The target is the STAS/SEC14 domain-containing protein from Desulfomonile tiedjei.

Target sequence: MIEILDRSEGNILAVRAINKLTEEDYENVLIPKLEALIQTHGSARFLFFMDKDFGGWTSGGFWDYAKFGTKHQNDFDKVAAVGGPKWLEQWMKFKSYFVRAQIKTFPVESLEEAWTWIKS

Starting minibinder: SKKEELERIIRELEEADEDDEKFKELLRQAYMLITEIIASGEDDEFLEEALSELLKFAKKYKKRKKKQ

Structure prediction before any mutation:
């Protein structure tokens, strides 16, 4: 489930991930909002907060996340991942070699640092 | 399987010259495969080991581009 954070502004979409992220979360919430920001501003910035109640993805949810990133591989300026499992940090770092976006990972306690970075 | 195919690509990366365009293409194939494997629900231990290997190769490639 996705909670849109009130600090979202301009071309920045910030969300808190709660429990599992599903195809429905991507198709009904994330994709429409991110595509609208890309259309309006030419690019988007995405902050993804995985707090302690985050439970990962369904298989379909992760696949939608990956397909969307590939479709828009040049449409993001900055992506911040806050929290999450070690393999995701590694995958985001590996992904950063293939996309134009600056990608940065932060420990779960560093949400304010992530905010400062995503706005800079 | 996709896991076996990724392991083959990692072996090819170990033997390839990082100045070669083949090395870049192998990295791209590895990225697509590991993403598919993650989506199919592999365990954290396999993912951490595979991604650690792939990160070493990606860093090698980027360092050489920077020096050219």
């Amino acid at each position: 489930m996705i909670e849109i954070l009130d600090r979202s502004e301009g071309n920045i979409l910030a969300v808190r991930a709660i429990n599992k992220l599903t195809e429905e979360d991507y198709e009904n919430v994330l994709i429409p909002k991110l595509e609208a920001l890309i259309q309006t501003h030419g690019s988007a910035r995405f902050l993804f907060f995985m707090d302690k109640d985050f439970g990962g993805w369904t298989s379909g949810g992760f696949w939608d996340y990956a397909k969307f990133g590939t479709k828009h591989q040049n449409d993001f300026d900055k992506v911040a991942a806050v929290g999450g499992p070690k393999w995701l940090e590694q995958w985001m770092k590996f992904k950063s070699y293939f996309v134009r976006a600056q990608i940065k990972t932060f420990p779960v306690e560093s949400l304010e640092e992530a905010w400062t970075w995503i706005k800079s | 399987s996709k896991k076996e195919e990724l392991e083959r690509i990692i072996r090819e990366l170990e033997e390839a010259d990082e100045d070669d365009e083949k090395f870049k293409e192998l990295l791209r194939q590895a990225y697509m495969l590991i993403t598919e494997i993650i989506a199919s629900g592999e365990d954290d231990e396999f993912l951490e080991e595979a991604l650690s290997e792939l990160l070493k190769f990606a860093k090698k490639y980027k360092k050489r581009k920077k020096k050219q």

Every structure and binding outcome described here was computed, and none was measured.

## Variant 1: T35I

Thr35, on the binder's second helix, made a hydrogen bond to the target's Trp91. With T35I, predicted binding was far tighter than that of the starting design, and this variant became the running best.

Ile35 packed against the target's Phe62, Trp63, Ala66 and Trp91. Elsewhere, binder Ile34 switched from target Phe94 to Trp91, and binder Leu51 lost contact with target Trp87. Isoleucine keeps threonine's beta branch but replaces the hydroxyl with an ethyl group, and filling this largely aromatic pocket was probably worth more than the hydrogen bond.

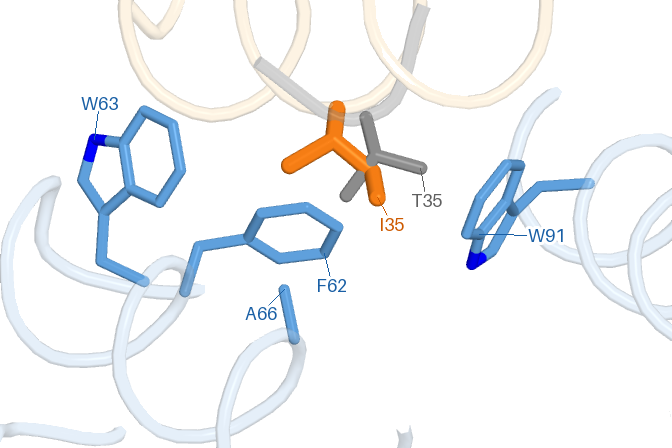
T35I is shown with the old side chain in gray, the new one in orange, and target Phe62, Trp63, Ala66 and Trp91 in blue. In every panel, a dashed line is a polar contact in that particular model; the discussion ignores those that don't recur across predictions.

## Variant 2: L27F, I35F and A39Q

On the binder's second helix, Leu27 grazed target Phe94 and Phe98, Ile35 filled its pocket, and Ala39 lay against target Phe62 and Trp63, with a backbone hydrogen bond to Ser59. Carrying L27F, I35F and A39Q, the binder was predicted to bind far more weakly than the running best.

No reliable pose emerged. All three swaps added bulk, so crowding is plausible, but none can be blamed individually.

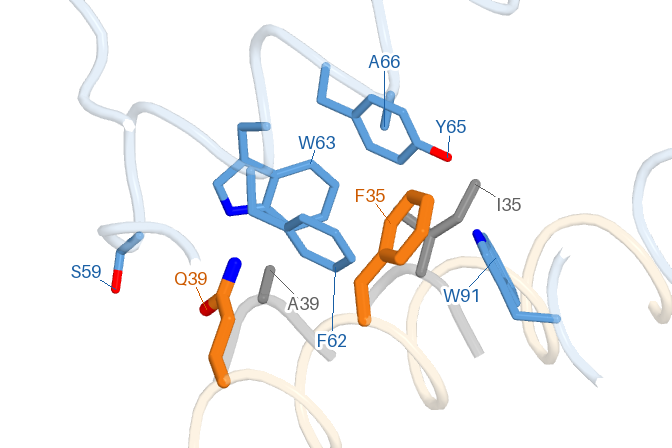
I35F and A39Q are shown near target Ser59, Phe62, Trp63, Tyr65, Ala66 and Trp91.

## Variant 3: L55I

Leu55, on the binder's third helix, touched the target's Gln90, Lys93 and Phe94. L55I had essentially no effect on predicted binding, and the running best stood.

Ile55 kept the same three partners, while binder Glu48 gained packing against target Gln90. This site apparently accepted either branching pattern.

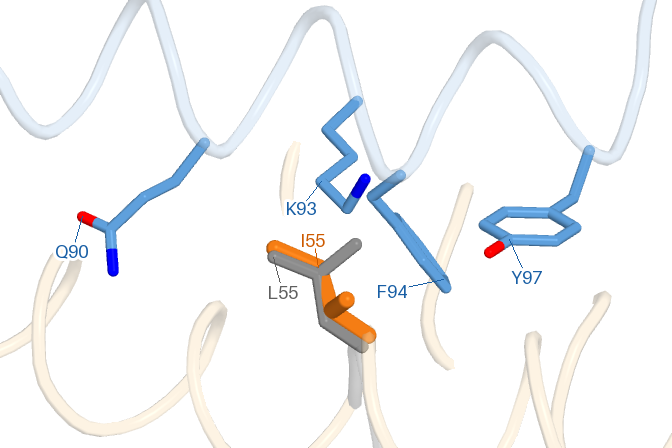
L55I is shown beside target Gln90, Lys93, Phe94 and Tyr97.

## Variant 4: E36Y, I38V and L54R

Binder Glu36 rested on target Trp63, and binder Ile38 sat among target Phe62, Trp87 and Trp91. On the third helix, binder Leu54 touched target Phe94. The modelled interface with E36Y, I38V and L54R was much worse than that of the running best.

The binder could not be placed with confidence. Valine may have left a cavity, or arginine may have brought charge into a nonpolar contact, but neither effect can be separated from that of the tyrosine.

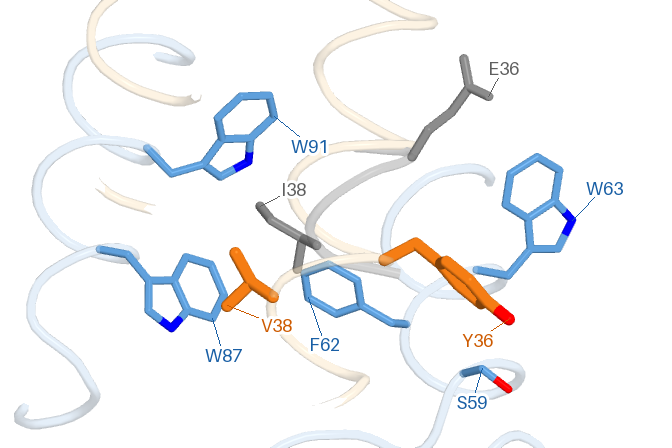
I38V and E36Y are shown with target Ser59, Phe62, Trp63, Trp87 and Trp91.

## Variant 5: K59E

K59E reversed the charge of the binder's Lys59, which lay against the target's Tyr97 from the third helix. This variant's computed binding was on par with that of the running best, which stayed in place.

Glu59 made a hydrogen bond to target Tyr97. At the edge of an interface, water competes for such bonds, which may explain the lack of a clear gain.

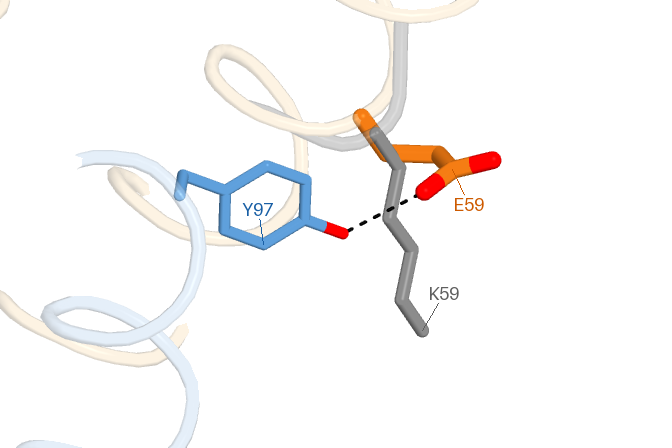
K59E is shown next to target Tyr97.

## Variant 6: E48Y, L54K and L55F

On the third helix, binder Glu48 packed against target Lys86 and Trp87 and shared a backbone hydrogen bond with Gln90. Binder Leu54 and Leu55 both touched target Phe94, the latter also reaching Gln90 and Lys93. With E48Y, L54K and L55F, the complex was predicted to be far looser than the running best.

There was no trustworthy pose to inspect. Two new rings and a charge near target Phe94 could each have disturbed the seating of this helix.

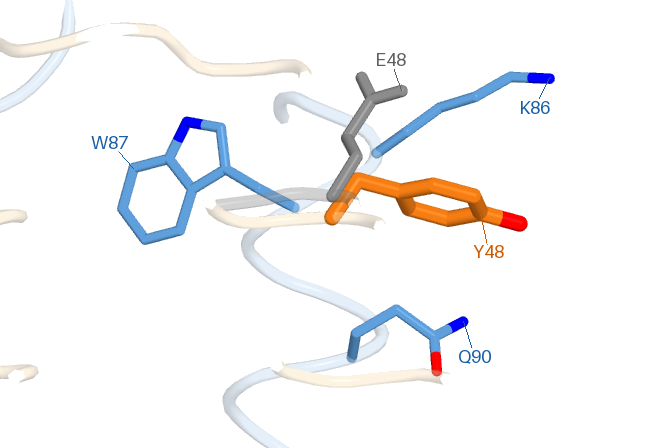
E48Y is shown with target Lys86, Trp87 and Gln90.

## Variant 7: A58G

The methyl group of binder Ala58, on the third helix, nestled against the target's Phe94 and Tyr97. Carrying A58G, the binder had weaker predicted binding than the running best.

Gly58 only brushed target Tyr97 and no longer reached Phe94, although binder Leu51 regained target Trp87. Removing the methyl probably cost packing, and glycine's flexibility may also have destabilized the helix.

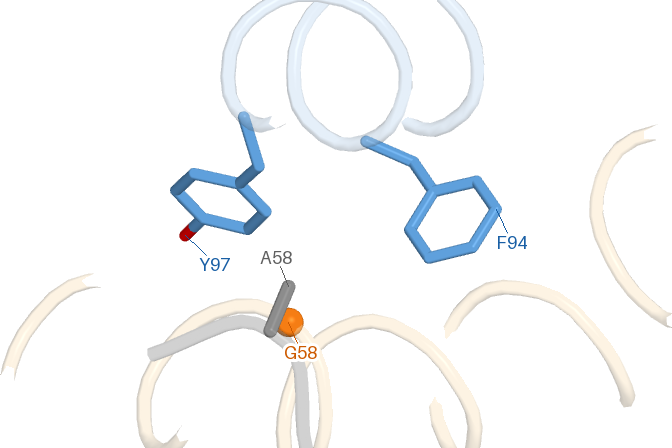
A58G is shown beside target Phe94 and Tyr97.

## Variant 8: E7Q

Glu7, on the binder's first helix, had no lasting contact with the target. E7Q left predicted binding about where it was and was not kept.

Gln7 found no steady partner either, so the lost charge was presumably too remote to matter.

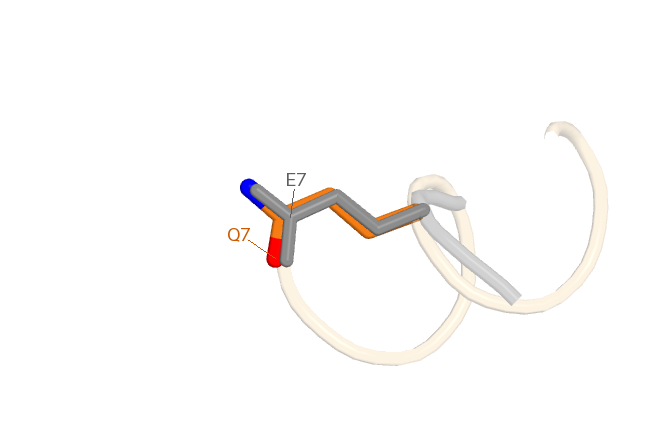
E7Q is shown with no target residue near enough to draw.

## Variant 9: L51I

Binder Leu51, on the third helix, fitted among the target's Gln90, Trp91 and Phe94. The predicted interface for L51I was worse than that of the running best.

Ile51 held target Gln90 and Trp91 but lost Phe94, which binder Ile34 now touched. Since leucine and isoleucine are isomers, shape is the likely cause: branching closer to the backbone seems to have filled this site less well.

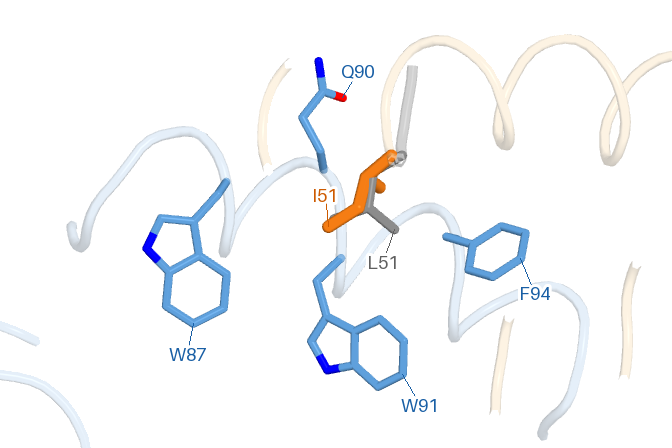
L51I is shown among target Trp87, Gln90, Trp91 and Phe94.

## Variant 10: E36A

E36A shortened the binder's Glu36, which leaned on the target's Trp63 from the second helix. For this variant, expected binding roughly matched that of the running best, which was retained.

Ala36 still touched target Trp63, suggesting that the contact needed only the part of the side chain nearest the backbone.

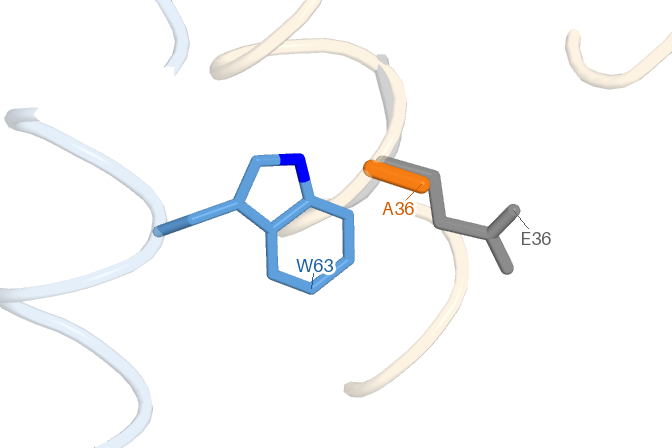
E36A is shown against target Trp63.

## Variant 11: E36A, L55I and K59E

Three swaps already tried singly were now combined. Binder Glu36 had touched target Trp63, binder Leu55 target Gln90, Lys93 and Phe94, and binder Lys59 target Tyr97. With E36A, L55I and K59E, the binder was predicted to hold more tightly than the running best and replaced it, carrying all three forward alongside T35I.

Each new side chain kept its predecessor's partners, and binder Glu48 again added packing on target Gln90. Glu59 rested on target Tyr97 without the hydrogen bond seen earlier. Small benefits may have added up, but the contacts do not explain why only the combination helped.

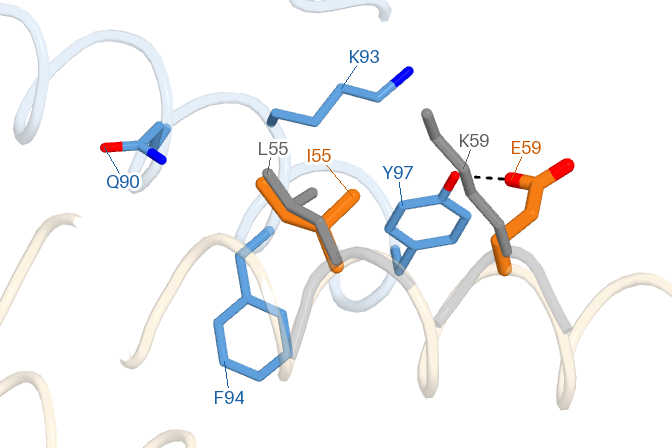
L55I and K59E are shown with target Gln90, Lys93, Phe94 and Tyr97.

## Variant 12: I35L, I38L and L47M

Between them, binder Ile35 and Ile38 covered the target's Phe62, Trp63, Ala66, Trp87 and Trp91, while binder Leu47 met target Trp87 from the third helix. Carrying I35L, I38L and L47M, the binder fell far below the running best in predicted binding.

Leu35 lost target Trp63, Leu38 kept its partners, and Met47 made no steady contact, while binder Ile34 picked up target Phe94. All three swaps preserved hydrophobicity and approximate size, so this region probably demands a precise shape, though each swap's share is unknown.

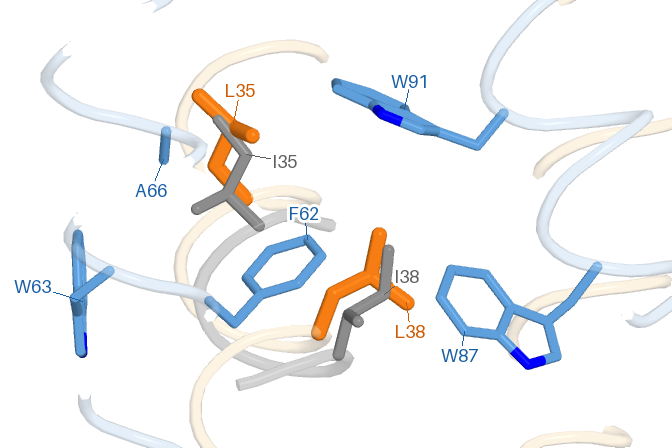
I35L and I38L are shown among target Phe62, Trp63, Ala66, Trp87 and Trp91.

## Variant 13: L27R, L51Y and E59Q

Binder Leu27 skimmed target Phe94 and Phe98, binder Leu51 sat against target Gln90, Trp91 and Phe94, and binder Glu59 touched target Tyr97. Together, L27R, L51Y and E59Q greatly weakened predicted binding.

The bound arrangement was too uncertain to interpret. Tyrosine at position 51 is a reasonable suspect, given that site's sensitivity to isoleucine, but the other swaps may have contributed.

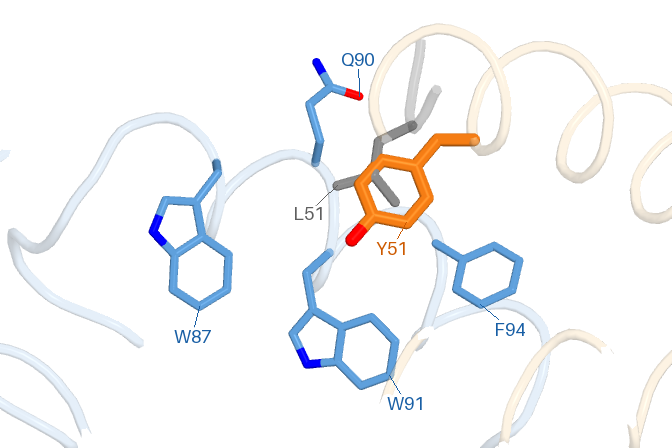
L51Y is shown with target Trp87, Gln90, Trp91 and Phe94.

## Variant 14: I35N, I38M and L51Q

The binder's Ile35, Ile38 and Leu51 all converged on the target's Trp91 and its aromatic neighbors. With I35N, I38M and L51Q, the computed interface was far poorer than that of the running best.

No convincing complex was found. Burying two polar amides among those rings would mean shedding water with little compensation, a likely penalty whatever the methionine did.

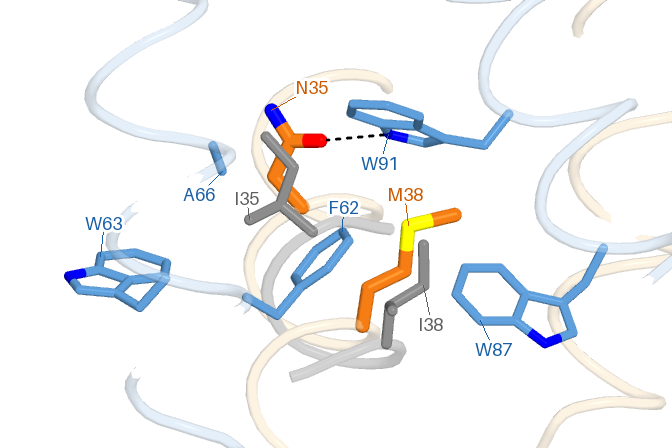
I35N and I38M are shown near target Phe62, Trp63, Ala66, Trp87 and Trp91.

## Variant 15: R8A

R8A removed the charge of binder Arg8, a first-helix residue with no persistent target contact. This variant's predicted binding was level with that of the running best, and the swap was dropped.

Ala8 also stayed out of the interface. As with E7Q, this part of the first helix seemed to contribute little to recognition.

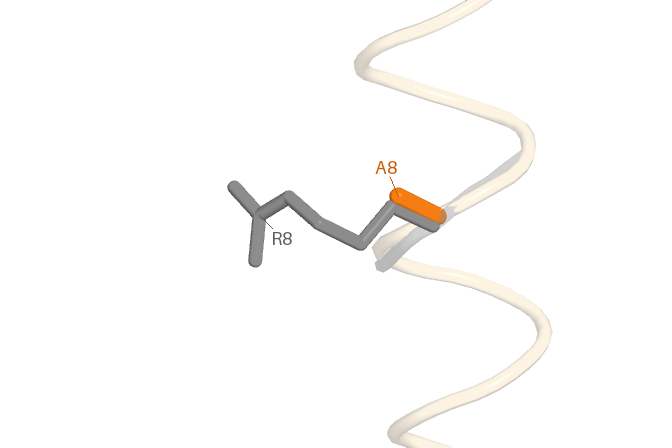
R8A is shown without target residues, none being close enough.

## Variant 16: L47F

Leu47, early in the binder's third helix, packed against the target's Trp87. With L47F, modelled binding was looser than that of the running best.

Phe47 still touched target Trp87, but binder Asp44 lost both its hydrogen bond and its packing with that residue, and binder Glu48 lost target Lys86. The larger ring appears to have kept its own contact at its neighbors' expense.

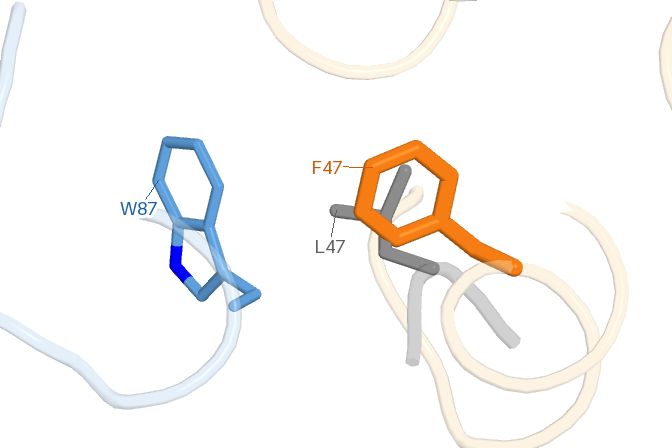
L47F is shown beside target Trp87.

## Variant 17: Y31I

Tyr31, on the binder's second helix, spanned the target's Trp91, Phe94, Lys95 and Phe98. Carrying Y31I, the binder was expected to bind less well than the running best.

Ile31 kept the aromatic partners but did not reach target Lys95. Binder Ile38 also lost target Trp91, while binder Leu51 gained target Trp87. Tyrosine's length and flat face probably covered this broad patch better than a compact aliphatic group could.

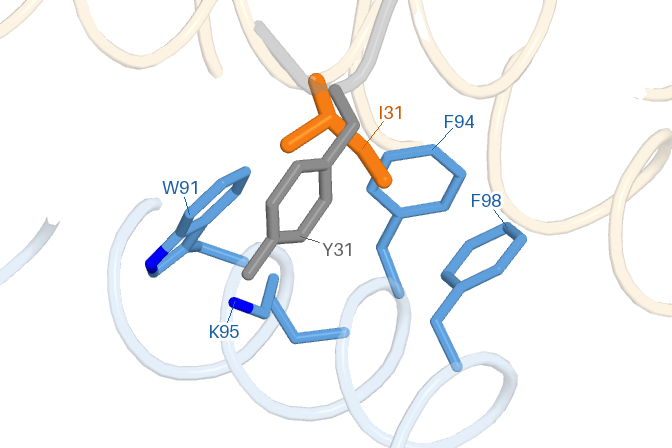
Y31I is shown with target Trp91, Phe94, Lys95 and Phe98.

## Variant 18: L51K

Binder Leu51, lodged against the target's Gln90, Trp91 and Phe94, was next replaced by lysine. L51K sharply weakened predicted binding relative to the running best.

This single swap was enough to leave the binder without a dependable pose. The likely cause is a charge forced between aromatic rings, together with the loss of leucine's branched shape.

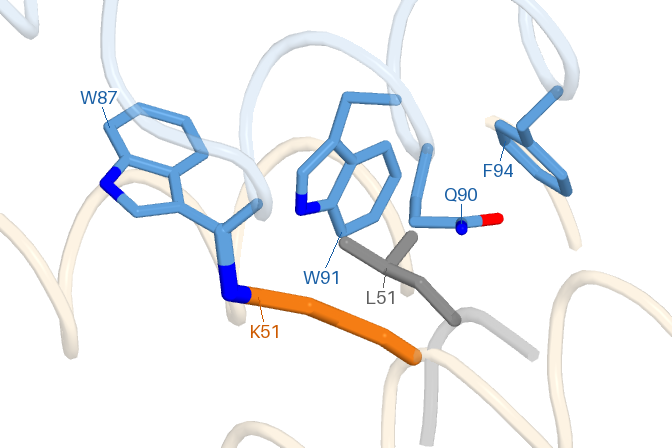
L51K is shown among target Trp87, Gln90, Trp91 and Phe94.

## Variant 19: I38Y, L47F and L51W

Binder Ile38 touched target Phe62, Trp87 and Trp91, binder Leu47 touched target Trp87, and binder Leu51 touched target Gln90, Trp91 and Phe94. The predicted interface for I38Y, L47F and L51W was much worse than that of the running best.

The binder's position could not be settled. L47F had already been unfavorable alone, and two more large rings probably overfilled a surface crowded with the target's own aromatics.

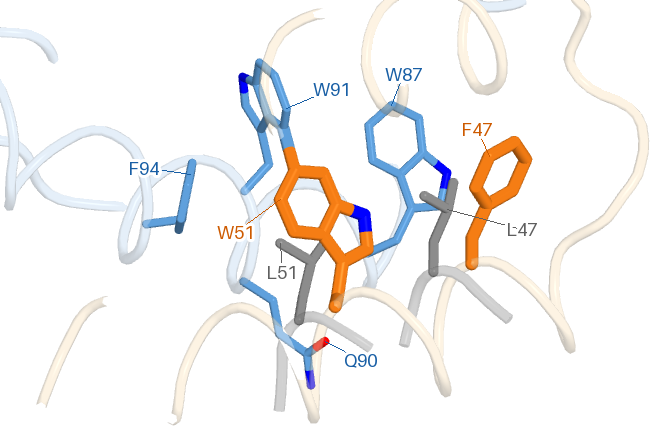
L51W and L47F are shown with target Trp87, Gln90, Trp91 and Phe94.

## The final design

The overall best was variant 11, carrying T35I, E36A, L55I and K59E. Its interface was modelled with confidence, and its predicted binding was far better than that of the starting design.

Final sequence: SKKEELERIIRELEEADEDDEKFKELLRQAYMLIIAIIASGEDDEFLEEALSELIKFAEKYKKRKKKQ

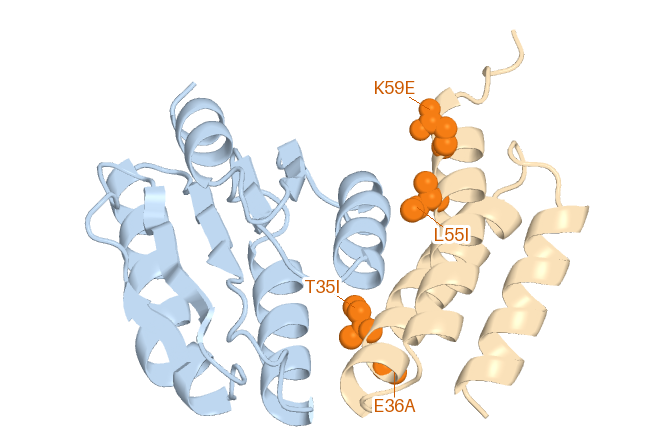
The final complex is shown with the target in pale blue, the binder in pale orange, and the side chains changed from the start as orange spheres.

## What this target wants

The predictions favor two binder helices laying closely fitted nonpolar side chains against the target's Phe62, Trp63, Trp87, Trp91, Phe94, Tyr97 and Phe98. At the center, the clearest preferences on the binder are isoleucine over threonine at position 35 and leucine over either isoleucine or lysine at 51. Binder Ile38 belongs to the same cluster, although it was never changed alone.

Around that center, they favor tyrosine at binder position 31 for its reach, alanine at 58 for its methyl, and leucine at 47, which preserves the hydrogen bond from binder Asp44 to target Trp87. The binder's Ile34, Ala39, Glu48, Leu54 and Lys62 also make contact, but their individual importance was not isolated. Binder positions 36, 55 and 59 are more forgiving, with alanine, isoleucine and glutamate giving a predicted gain only when combined, while the swaps at 7 and 8 made little difference.

The predictions argue against putting charge or polar groups in the center, adding bulky rings there, or replacing the packed alanine with glycine. Even exchanges between leucine and isoleucine deserve caution in the core, where the modelled interface appears to depend on shape as well as hydrophobicity.